Supplementary note: substitutions in a three-helix minibinder modelled against a bacterial helix-turn-helix protein

The target is a DNA-binding helix-turn-helix protein from Enterobacterales, and the binder is a 65-residue minibinder. Structures and outcomes alike are computed with a structure prediction model, not measured in an assay, so whether any of these designs really binds is unknown.

Target sequence: MWISHLLTLCKIIIKEGIMIPKRLKYARISNGYTQEQLAELVGIQGANSSSRLSSYEVGRTEPPFSLVVKIANLLDYPEYYFYTIDDDLASDLLEMHRNRTNPTKNKFYSSVIEEKKLSKKVDEAKRLAIEIIDCLNK
Starting binder sequence: SKKSEKRRKRLIKFSKILLKIKVLLFDGNPKSRKKALKMARELLKEVDEFPELRKITIDIIKHYG

In the starting model, helix 1 of the binder supplies most of the interface and helix 3 the rest. Binder residues L11, I12, S15, L18 and L19 lie along the target's first helix, touching its L9, I12, I13 and E16, and binder R8 hydrogen-bonds to the backbone of target E16. Further along helix 1, binder K20 and V23 reach target L89, D92 and L93, while K22, L25 and F26 gather around target W2. From helix 3, binder E52, I56 and D59 touch the target's M1, H5, T8 and L9, and Y64 meets target F108. Substitutions below are always in the binder, and each variant is compared with the template, the best design so far.

The first variant is K22L + F26Y, both in helix 1. In the template, K22 lies against target W2, H5 and L6 and hydrogen-bonds to H5, while F26 contacts target W2, M96, N99 and N106. The pair is predicted to stabilize the complex, by a plain margin, and becomes the template. L22 keeps the same three neighbors and its backbone now hydrogen-bonds to W2; the Y26 side chain hydrogen-bonds to the backbone of target K105 and gains contact with F108. An uncharged leucine probably suits the nonpolar W2 and L6 better than lysine does, though the two changes are not separated.

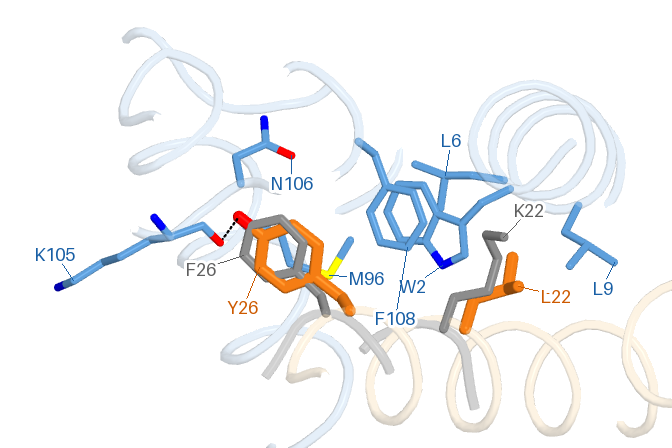
Close-up of K22L and F26Y, with the old side chains in gray, the new ones in orange and target residues, including W2, L6, M96, K105 and F108, in blue. Here and below, any dashes link polar atoms that lie close in one sampled model; some don't hold up in repeat predictions, and the text doesn't count them.

The next variant is L22Y + I56D. L22 touches target W2, H5 and L6, and I56, in helix 3, rests on target H5 and L9. Predicted binding is greatly reduced, and the template stays as it is. The model does not settle on a reliable position for either new side chain, so no new contacts can be read. An acidic aspartate in place of isoleucine beside L9 is a likely burden, but the bulkier Y22 may contribute as well.

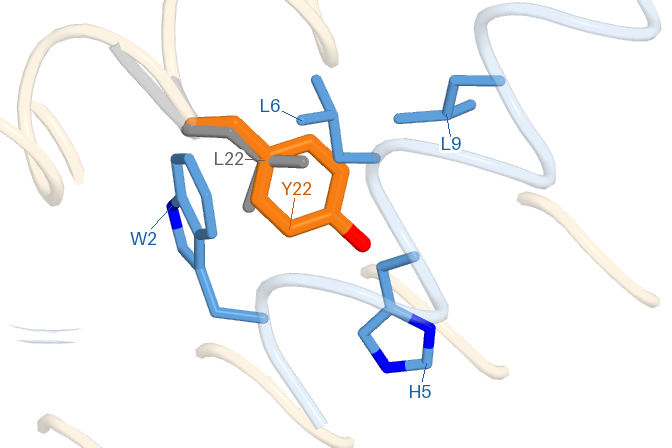
Close-up of L22Y laid onto the earlier design's pose, with target residues W2, H5, L6 and L9.

S15T + E52T changes one residue in each contacting helix. S15 makes only slight contact with target L9, I12 and I13, and E52 sits against target T8. This variant is a better predicted binder by a plain margin, and both substitutions enter the template. T15 now fits closely against L9, I12 and I13, whereas T52 has little contact left with T8, which I56 touches instead. The extra methyl group of threonine at position 15 plausibly adds nonpolar contact, though the share owed to E52T is unknown.

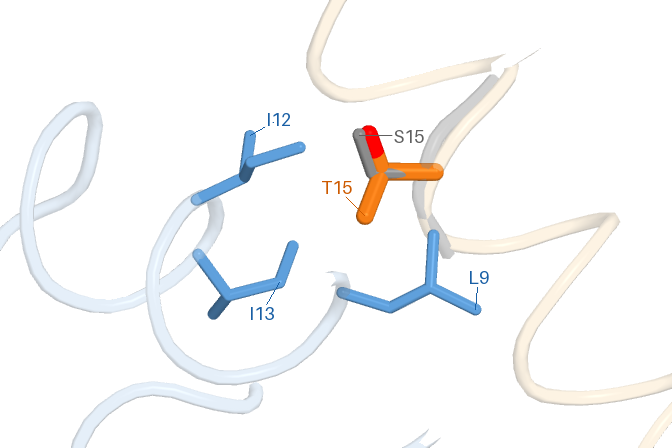
Close-up of S15T, with target residues L9, I12 and I13.

L53T is a single substitution in helix 3, where L53 grazes target L9 and I12. The modelled interface deteriorates plainly, and the substitution is not kept. T53 has no lasting contact with the target. The smaller, more polar side chain probably gives up nonpolar contact at this edge of the interface.

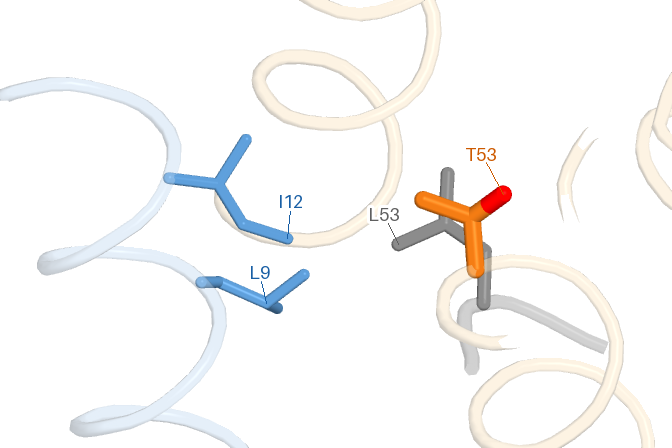
Close-up of L53T, with target residues L9 and I12.

The variant L11Q + K20E alters two helix 1 positions. L11 lies against target I12 and E16, and K20 forms a salt bridge with target D86. The pair is computed to be strongly unfavorable, so the template is unchanged. Q11 still touches I12 but no longer E16, and E20 places a negative charge near the negative D86. That repulsion is a reasonable suspect, although the loss cannot be divided between the two substitutions.

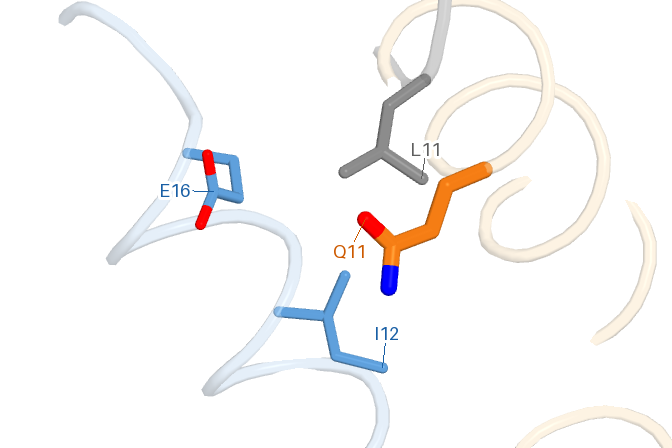
Close-up of L11Q, with target residues I12 and E16.

L19I tests a change of shape alone. L19, in the middle of helix 1, contacts target L9, I13 and L89. The substitution is predicted to destabilize the complex by a large margin and is dropped. I19 keeps L9 and L89 but loses I13. Both side chains are nonpolar and equal in size, so the likely issue is that isoleucine's different branching fills this site less well.

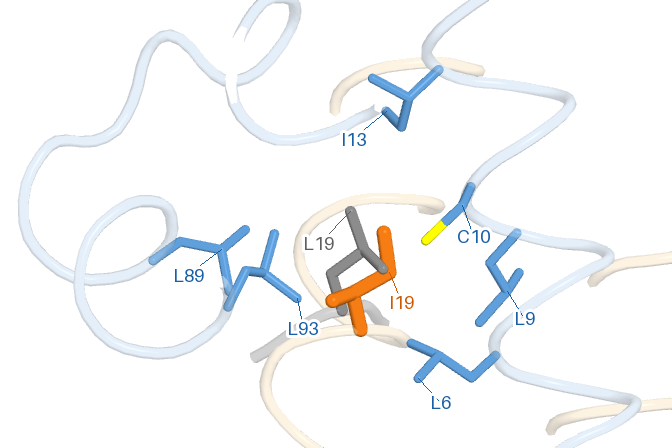
Close-up of L19I, with target residues including L9, I13, L89 and L93.

L19Y + Y26L returns to the same site with an aromatic residue and also alters position 26, where Y26 touches target M96, N106 and F108 and hydrogen-bonds through its side chain to the backbone of K105. The variant is a much poorer predicted binder, and the template stands. Neither new side chain is placed with confidence. Tyrosine is larger than leucine and may not fit among L9, I13 and L89, but the effect of Y26L is not isolated.

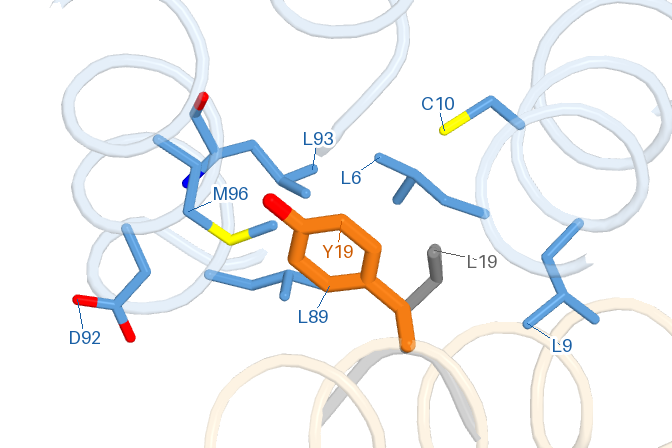
Close-up of L19Y laid onto the earlier design's pose, with target residues including L9, L89, D92 and M96.

L25A shortens a helix 1 side chain that only brushes target W2 and F108. Predicted binding is reduced by a large margin, and L25 is retained. A25 has no consistent target contact; elsewhere, the salt bridge between binder K20 and target D86 disappears while binder K16 gains contact with target I13. Lost nonpolar bulk may matter, but the slight contacts of L25 do not by themselves explain so large an effect.

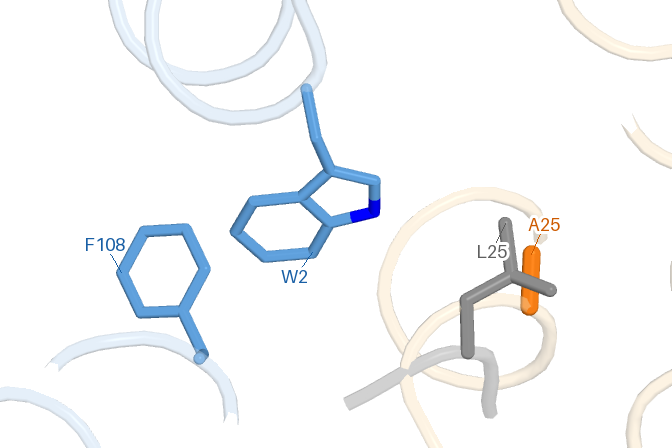
Close-up of L25A, with target residues W2 and F108.

K16E reverses a charge in helix 1. K16 has only loose contact with target I13, I85 and L89. The modelled interface improves by a large margin, and E16 joins the template. The new side chain settles against target T84, I85 and L89 and hydrogen-bonds to the backbone of I85 and D86, while binder K20 gains contact with D86. These backbone hydrogen bonds, absent with lysine, are the likeliest source of the gain, which belongs to this substitution alone.

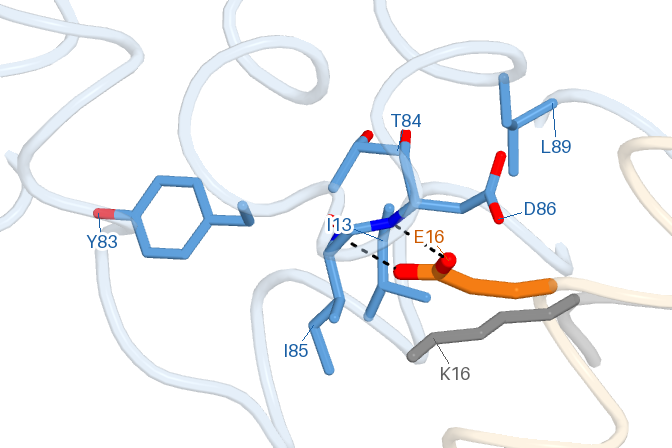
Close-up of K16E, with target residues including I13, T84, I85, D86 and L89.

E16D + L18V trims two helix 1 side chains. Binder E16 has the contacts just described with the target's 84–89 stretch, and binder L18 rests on target L9. This pair is computed to be unfavorable, to a plain degree, and the template does not change. D16 retains only L89 and loses the backbone hydrogen bonds; V18 still touches L9, and binder V23 loses target M96. Aspartate has the same charge as glutamate but is shorter, which probably costs it the reach to I85 and D86, though L18V may share in the loss.

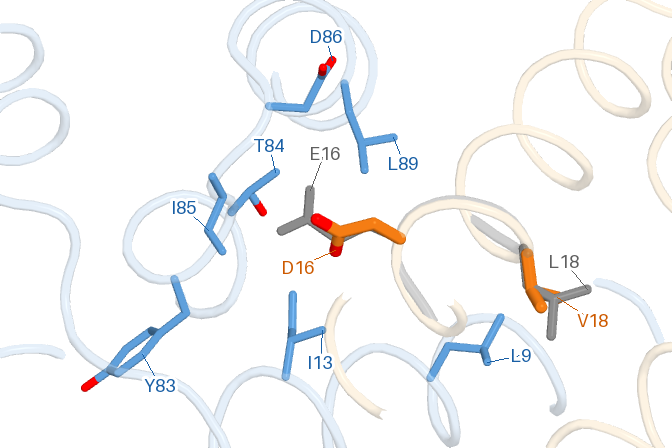
Close-up of E16D and L18V, with target residues including L9, T84, I85, D86 and L89.

L53K revisits the helix 3 position where leucine grazes target L9 and I12. The variant is predicted to destabilize the complex by a large margin, and L53 remains. The lysine has no dependable modelled position. A charged side chain is likely to be a poor match for two nonpolar neighbors.

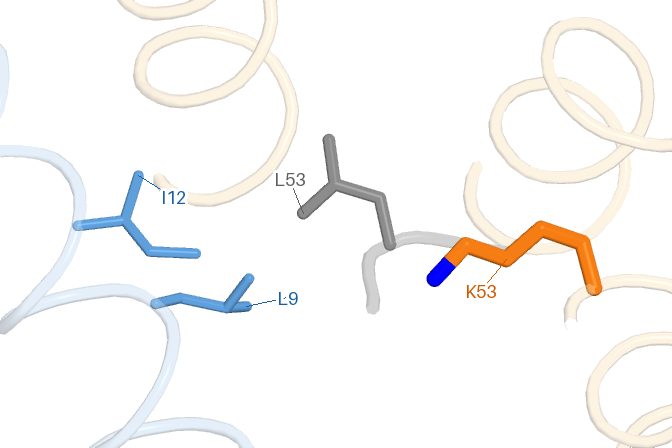
Close-up of L53K laid onto the earlier design's pose, with target residues L9 and I12.

K20R exchanges one positively charged residue for another. K20 touches target D86 and L89 and forms a salt bridge with D86. Predicted binding is essentially unchanged, and the template keeps its lysine. R20 still contacts L89, but its salt bridge is now with target D92. The preserved positive charge, with an acidic partner in either case, may explain the even result.

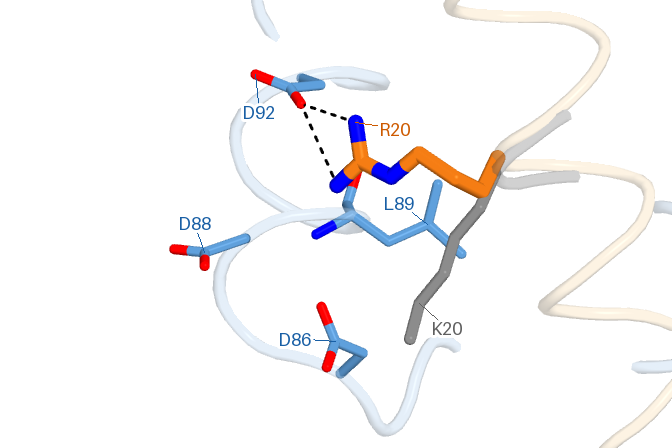
Close-up of K20R, with target residues D86, L89 and D92 among those drawn.

L25V + Y26K changes neighboring residues near the end of helix 1. L25 has slight contact with target W2; Y26 touches W2, M96, N106 and F108, and its side chain hydrogen-bonds to the backbone of K105. The pair leaves the prediction about where it was, so the template is not replaced. V25 still brushes W2, and K26 keeps W2 and F108 but gives up M96, N106 and the hydrogen bond; binder V23 also loses M96. The contacts do not show why these losses carry no net cost.

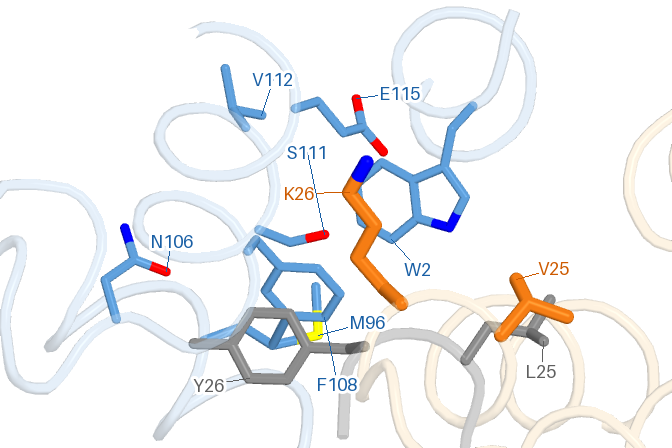
Close-up of L25V and Y26K, with target residues including W2, M96, N106 and F108.

E16K + Y64W restores lysine at position 16 and enlarges an aromatic residue in helix 3. Binder E16 touches target T84, I85 and L89 and hydrogen-bonds to the backbone of I85 and D86; binder Y64 sits on target M1. The variant is a far poorer predicted binder, and neither substitution is adopted. K16 is left with a weak contact to L89, and binder K20 no longer touches D86, even though W64 adds target W2 and F108 to its contact with M1. Loss of the glutamate's hydrogen bonds is the probable cause, with any effect of Y64W unresolved.

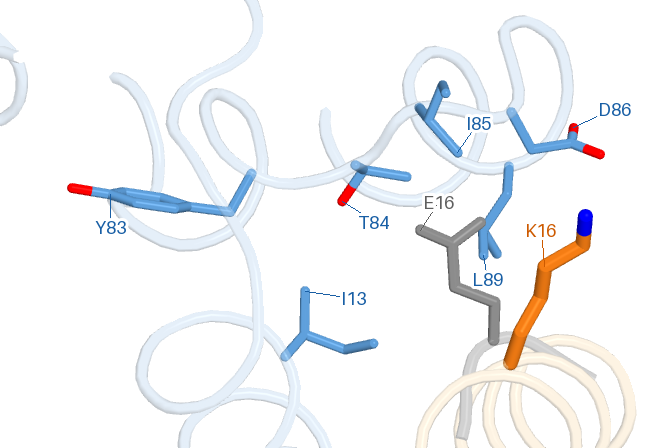
Close-up of E16K, with target residues including T84, I85, D86 and L89.

L18N + D59Y places a polar residue in helix 1 and an aromatic one in helix 3. Binder L18 rests on target L9, and D59 touches and hydrogen-bonds to target H5. The result is no clear change in predicted binding, and the template persists. N18 still contacts L9; Y59 touches M1 and H5 without the hydrogen bond, while binder H63 and Y64 both lose M1. Aromatic contact from Y59 may compensate for what is lost, but the pair does not show how each substitution fares alone.

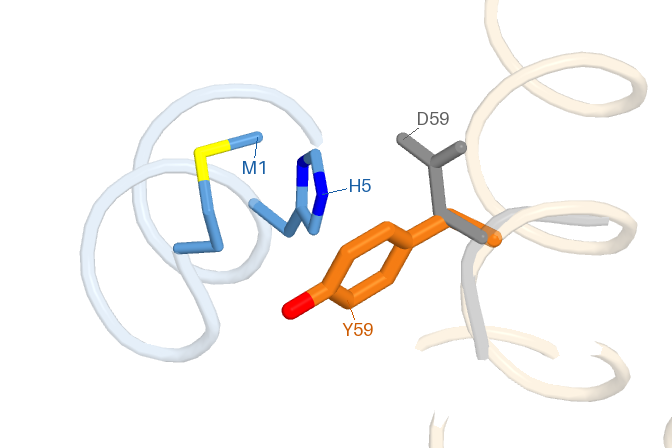
Close-up of D59Y, with target residues M1 and H5.

T15V + D59F combines two more nonpolar replacements. Binder T15 lies against target L9, I12 and I13, and D59 again contacts and hydrogen-bonds to H5. The complex is predicted to be destabilized, by a plain margin, and the template is kept. V15 holds all three contacts and F59 touches M1 and H5, but the hydrogen bond to H5 is gone. Around them, binder L19 loses I13, L22 loses L9 and I56 loses T8. These scattered losses fit a looser interface, without showing which substitution is responsible.

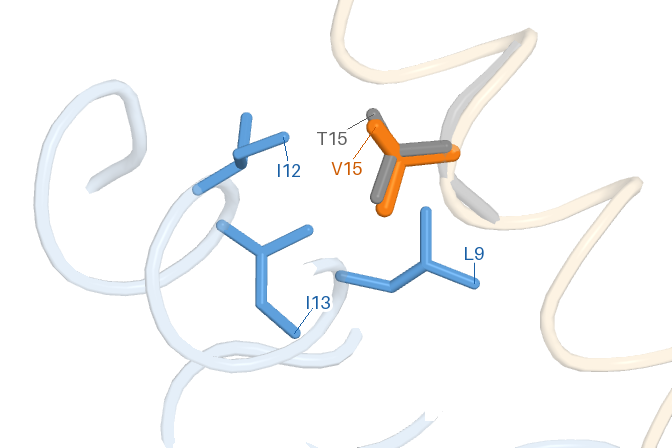
Close-up of T15V, with target residues L9, I12 and I13.

The overall best is therefore the template carrying K22L, F26Y, S15T, E52T and K16E, which is predicted to bind far better than the starting design.

Final binder sequence: SKKSEKRRKRLIKFTEILLKILVLLYDGNPKSRKKALKMARELLKEVDEFPTLRKITIDIIKHYG

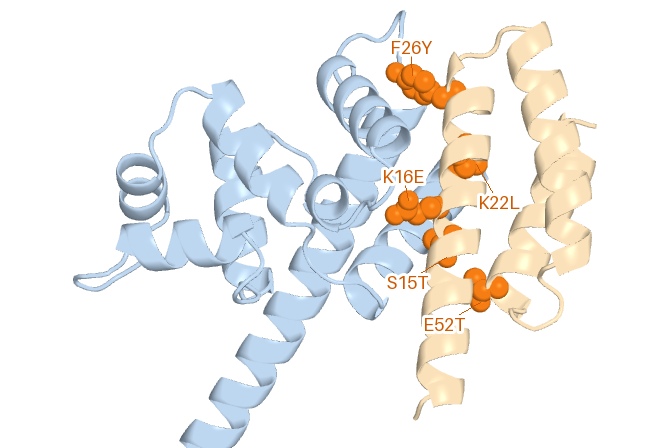
The whole final complex, with the target in pale blue, the binder in pale orange and the side chains that differ from the start as orange spheres.

Taken together, the predictions favor a binder whose first helix lays a nonpolar strip along target L6, L9, I12 and I13 and places polar or charged groups at its margins. Position 19 calls for leucine: isoleucine alone is costly, and tyrosine fails in a pair. Leucine is also favored at 53, where threonine and lysine each do worse alone, and at 25, where alanine is costly but valine is tolerated alongside Y26K. At 22, leucine appears in a favorable pair and tyrosine in an unfavorable one.

The clearest polar requirement is glutamate at 16, able to hydrogen-bond to the backbone of target I85 and D86; lysine is worse, and shorter aspartate appears only in a poorer pair. Position 20, facing target D86 and D92, accepts either lysine or arginine, and a negative charge there is best avoided. Threonine at 15 is supported by paired changes only. Position 26 is less certain, since tyrosine enters with a gain, lysine is tolerated and leucine accompanies a loss, all in pairs. Positions 11, 18, 56, 59 and 64 also remain open, because each is changed only together with another residue.